The binder covers a largely acidic face of its target, the heavy metal-associated domain protein from Mobiluncus, made up of two helices and their neighboring loops. All structures and binding effects described here are computed, and none is measured.

Target sequence: MARVTLKLWGLTCDKCVQHVTEDLSELEGVDSVEITRGEDKSGTAVVTGAAIPADEVLIETVKGAGDYTVEAIERQ

Starting binder: SRELERRARAEYNRLMQLIREGRVREPRTAEQIVRIFGRQLTRFVRRANEAAGAGNRAEEQAEIQAIAQFERRLQQLIRKFLA

Here is the predicted structure of the unmutated complex.
Amino acid sequence: MARVTLKLWGLTCDKCVQHVTEDLSELEGVDSVEITRGEDKSGTAVVTGAAIPADEVLIETVKGAGDYTVEAIERQ
Amino acid sequence: SRELERRARAEYNRLMQLIREGRVREPRTAEQIVRIFGRQLTRFVRRANEAAGAGNRAEEQAEIQAIAQFERRLQQLIRKFLA
């Protein structure tokens, strides 16, 4: 199982978290997504899966879910 | 608006066509992005229509802006992936 951690910005409400979670979870190769909101508009997404897509796919998925951005990616 | 939706859908269809023609670099990556983008665009359009029907002009405007951003992102991706 692979894991990727995304540092997110622009998360203003719980519905924002839900949309990003749903969209990342829809990607093939992703088994689970957990998003924890931080202070202000920040958040951390932990993406786990057998074949997690490339960084570009994750970034575009987050940006497409709303007015959100990926500030950092750490692939583990 | 209907015009903005149509433009965004056209860019989406253009990228889909380039993928089908084998004209993109990294076709698996492009296909993965396009698949999720189609779902996202449909959701924004649905929510804009629902907001308009409910008279929620603030939410409608927000969803319209999301569609505009979508068109711009599609244009950037086409330039990036075009072989």

Each design mutates the parent sequence, meaning the best binder so far. Residues belong to the binder unless marked as the target's.

## Design 1

Problem: Hypothetically, would Q40V with R43Y make binding worse or better?

Solution: Far worse, by prediction. In the parent's helix 2, Q40 hydrogen-bonds to target D23 and the target T61 backbone, while R43 forms a salt bridge with that same aspartate. The variant has no reliable pose, possibly because valine lacks a polar side chain and tyrosine lacks charge.

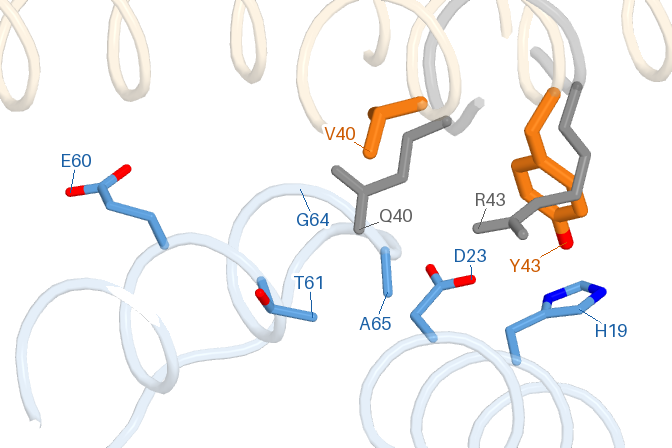
Q40V and R43Y overlaid on the parent's pose, with old side chains gray, new ones orange, and target H19, D23, T61 and G64 blue. Dashes in these pictures mark polar contacts in a single prediction; the text goes by what most predictions agree on, which may be fewer bonds.

## Design 2

Problem: Relative to the parent sequence, would Q32V with R47K be expected to raise or lower binding?

Solution: Lower it, most likely. On helix 2, V32 rests against target V57 as glutamine does, but the shorter K47 loses arginine's hydrogen bond to target H19. That loss may outweigh a new salt bridge from R73 to target E60, though neither mutation is tested alone.

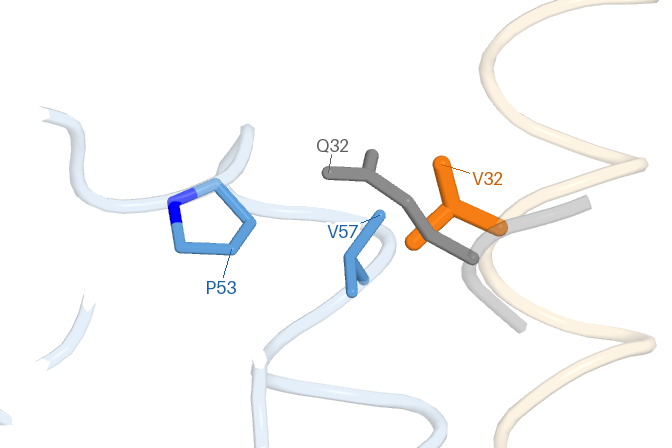
Q32V beside target P53 and V57.

## Design 3

Problem: What happens to predicted binding if we go with I33L and Q40H?

Solution: It gets weaker. L33, on helix 2, keeps isoleucine's contacts with target V57 and E60 but loses target E56. H40 bonds to the target G64 backbone in place of target D23 and T61, and R47 loses its bond to target H19. Either mutation could be responsible.

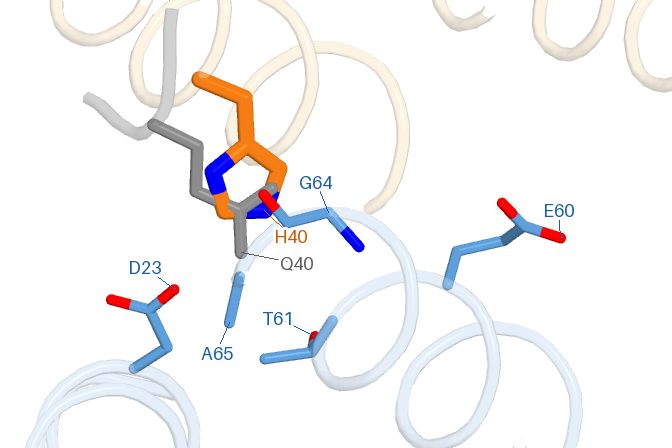
Q40H near target D23, T61 and G64.

## Design 4

Problem: Would F37H make the binder worse or better at binding in the model?

Solution: Far better, and F37H joins the parent sequence. Both rings lie against target E60 from helix 2, but polar histidine plausibly suits a carboxylate better than phenylalanine does. Elsewhere, R43 gains a salt bridge to target E26, and L77 loses contact with target E60.

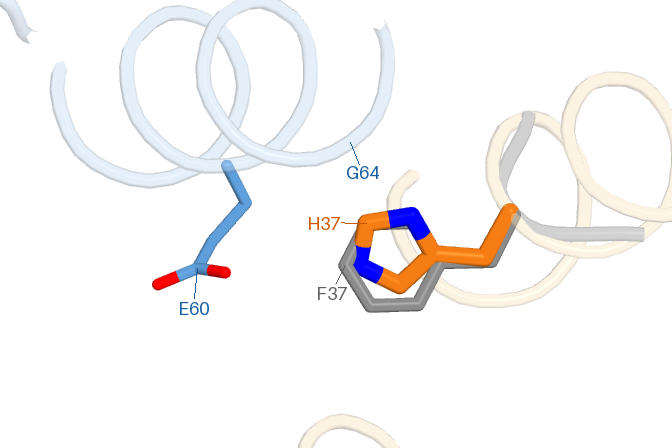
F37H beside target E60 and G64.

## Design 5

Problem: Should we expect I33H to raise or lower binding?

Solution: Lower it sharply, most likely. I33 nestles against target E56, V57 and E60, whereas the histidine variant cannot be placed with confidence. This spot around the target's valine seems to need a nonpolar partner.

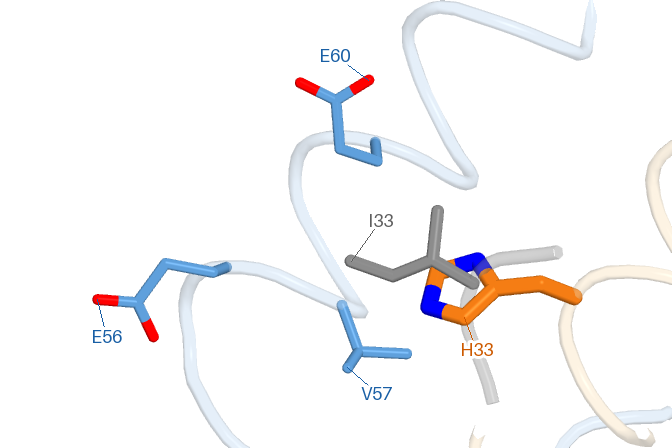
I33H with target E56, V57 and E60.

## Design 6

Problem: What happens to binding with Q40R and R73K?

Solution: It is predicted to get much weaker, and no dependable pose emerges. Arginine may be too long for glutamine's place between target D23 and T61. On helix 3, lysine may also miss the hydrogen bond that R73 makes to the target K63 backbone.

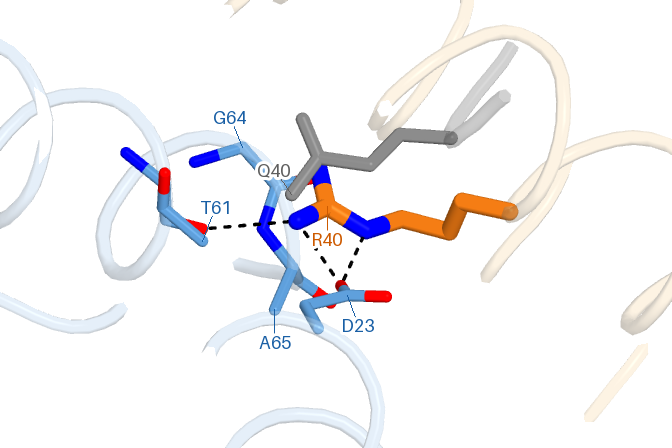
Q40R among target D23, T61, G64 and A65.

## Design 7

Problem: Hypothetically, would A66Q with F70K make this binder worse or better?

Solution: Better, by prediction, and both helix 3 mutations are carried forward. Q66 hydrogen-bonds to target D67, where alanine has no steady contact. K70 replaces phenylalanine's packing against target G64 with a hydrogen bond to its backbone. H37 now hydrogen-bonds to target E60, and R73 trades its backbone bond for a salt bridge to that glutamate. These polar links may share the credit.

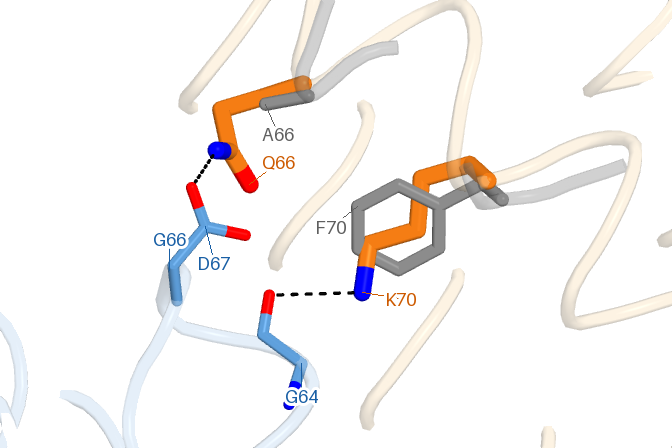
F70K and A66Q near target G64, G66 and D67.

## Design 8

Problem: Relative to the parent sequence, would Q65R be expected to raise or lower binding?

Solution: Neither; it likely leaves binding about the same, and the parent stays. Q65, on helix 3, has no lasting target contact, while arginine reaches target D67. A salt bridge to this loop may gain little over contact with water.

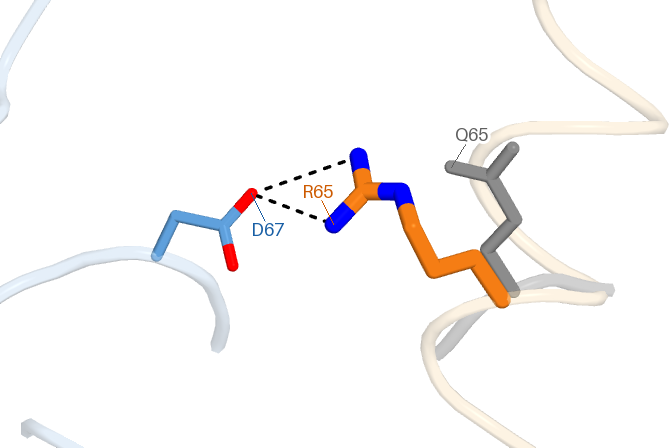
Q65R beside target D67.

## Design 9

Problem: What happens to modelled binding if we choose I33M?

Solution: Very little, so isoleucine stays. Methionine covers the same target residues, E56, V57 and E60, with some repacking nearby. Another nonpolar side chain can apparently do the job.

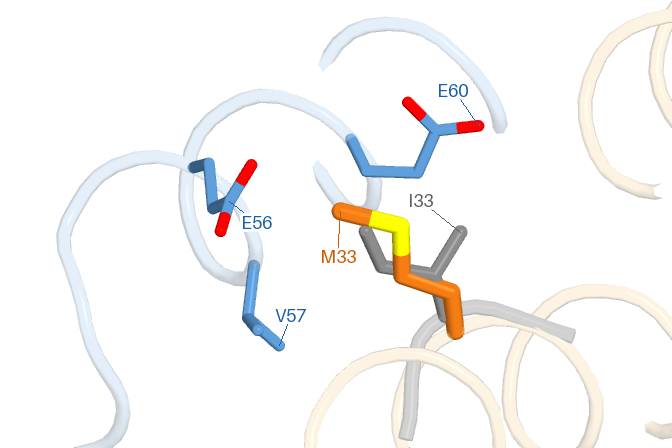
I33M with target E56, V57 and E60.

## Design 10

Problem: Would Q40H with Q69R make predicted binding worse or better?

Solution: Far worse. H40 keeps the bond to target D23 but moves the backbone bond from target T61 to G64. On helix 3, R69 turns a glancing contact with target D67 into a salt bridge. Meanwhile, R43 loses its bridge to target E26 and R47 its packing against target H19, though these changes hardly explain so large a drop.

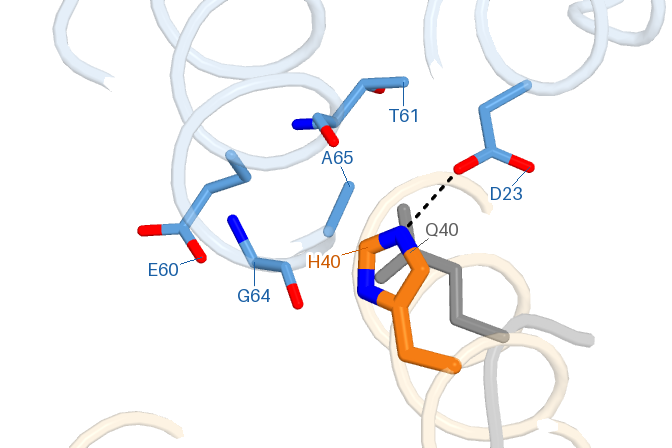
Q40H among target D23, T61, G64 and A65.

## Design 11

Problem: Are Q40H and K70F together expected to raise or lower binding?

Solution: Lower it greatly, most likely, and no trustworthy pose is found. Phenylalanine cannot supply lysine's hydrogen bond to the target G64 backbone, and histidine may disturb the bonds Q40 makes to target D23 and T61.

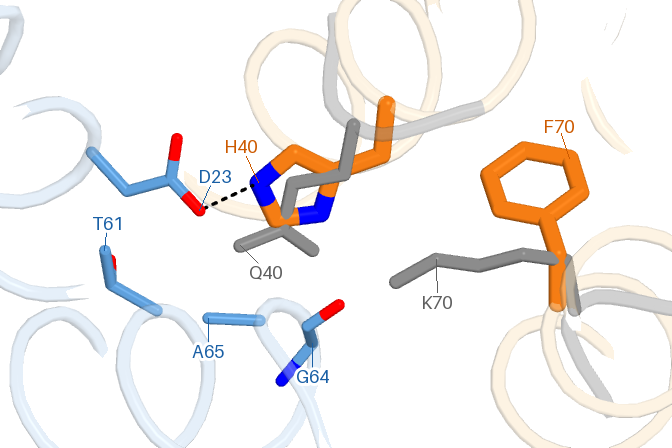
Q40H and K70F near target D23, T61, G64 and A65.

## Design 12

Problem: What happens to binding if we go with R73Y?

Solution: Computed binding gets much weaker. Tyrosine lies against target K63 and G64 but gives up arginine's salt bridge to target E60. The charge pair appears to be worth more than the added packing.

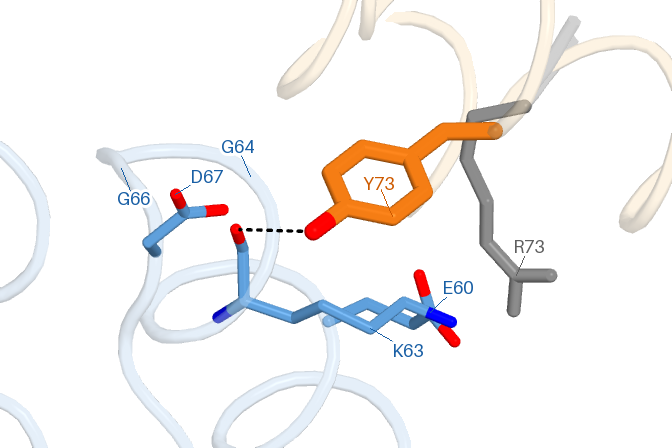
R73Y near target E60, K63 and G64.

## Design 13

Problem: Hypothetically, would I36S with R43Y make binding worse or better?

Solution: Far worse in the model, which settles on no clear pose. In the parent's helix 2, I36 touches target L27 and T61, and R43 bridges target E22, D23 and E26. Removing the positive charge from that acidic cluster is a plausible cause, although serine may contribute.

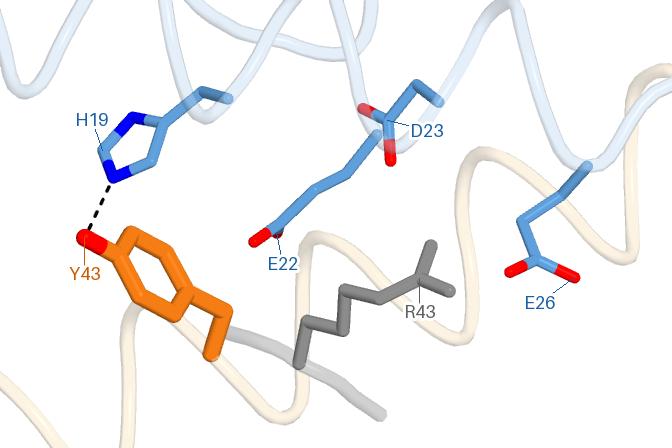
R43Y with target H19, E22, D23 and E26.

## Design 14

Problem: Compared with the parent sequence, should K70Y raise or lower binding?

Solution: It is expected to lower it steeply. Tyrosine only grazes target G64, losing lysine's backbone hydrogen bond. H37 and R73 also lose their polar links to target E60, as does R43 to target E26, suggesting that lysine helps seat the wider interface.

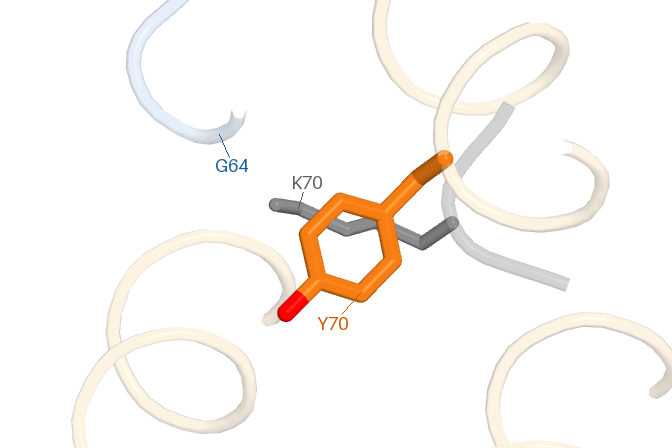
K70Y beside target G64.

## Design 15

Problem: What happens to predicted binding with I36A and K80R?

Solution: It improves, and both mutations enter the parent sequence. A36 only brushes target L27 and T61, where isoleucine packs, while R80 on helix 3 keeps lysine's salt bridge to target E56. R39 gains packing against target E26, and Q66 loses its bond to target D67. The contacts give no clear reason for the gain.

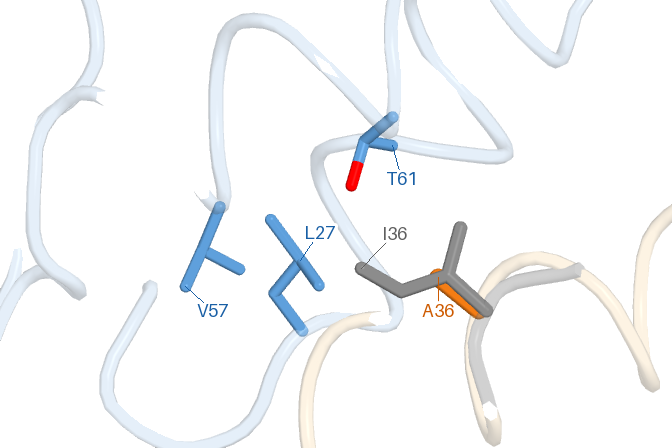
I36A near target L27, V57 and T61.

## Design 16

Problem: Would T29M with I33F make modelled binding worse or better?

Solution: Neither, so the parent is kept. On helix 2, M29 leans on target E56, which threonine scarcely reaches, and F33 retains isoleucine's contacts with target E56, V57 and E60. Position 33 seems to have room for a larger nonpolar group, at least alongside M29.

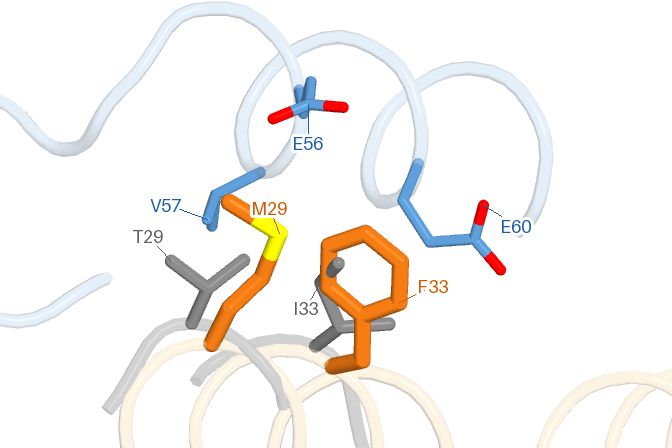
I33F and T29M with target E56, V57 and E60.

## Design 17

Problem: Would Q40H alone be expected to raise or lower binding?

Solution: Neither; binding is likely about unchanged, and Q40 stays. Histidine keeps glutamine's bonds to target D23 and the target T61 backbone and adds one to the target G64 backbone. Lost salt bridges from R39 and R43 may offset this. The earlier Q40H designs may fare worse because of their accompanying mutations or their different parents, which have the bulkier I36 one helical turn away.

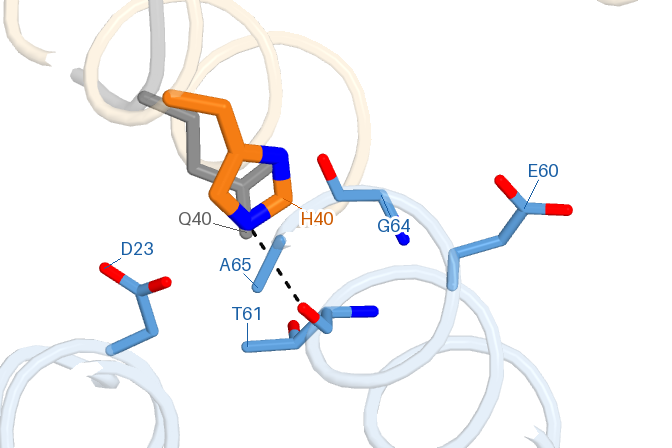
Q40H beside target D23, T61, G64 and A65.

## What the predictions favor

Design 15 is the best overall, with far better predicted binding than the start and a confidently modelled interface. It carries I36A, F37H, A66Q, F70K and K80R.

Final binder: SRELERRARAEYNRLMQLIREGRVREPRTAEQIVRAHGRQLTRFVRRANEAAGAGNRAEEQAEIQQIAQKERRLQQLIRRFLA

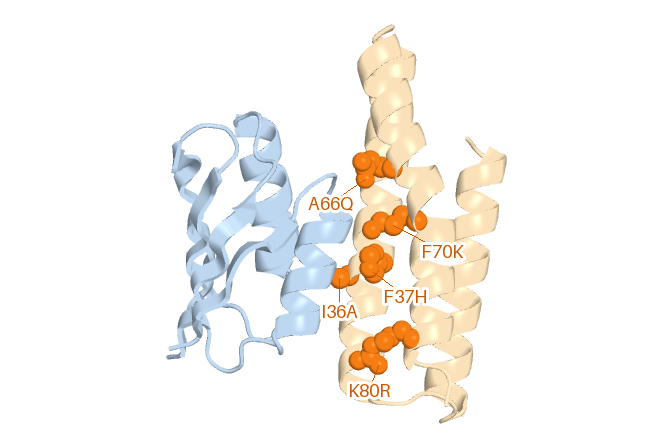
The final complex, with the target pale blue, the binder pale orange, and side chains that differ from the start as orange spheres.

The predictions favor positive charges facing the target's acids: R43 at target E22, D23 and E26, R73 at target E60, and R28, R39 and R80 at target E28, E26 and E56, respectively. They also favor hydrogen-bonding side chains, with H37 at target E60, Q40 at target D23 and T61, R47 at target H19, and K70 at the target G64 backbone. Histidine matches glutamine at 40 in the final background. Position 33 does best with a nonpolar side chain, and position 36 can be as small as alanine, at least together with R80.

The predictions disfavor histidine at 33, phenylalanine at 37, and tyrosine at 70 or 73. Valine or arginine at 40 and tyrosine at 43 also look risky, though they appear only in paired mutations. An extra salt bridge to target D67 brings no evident gain.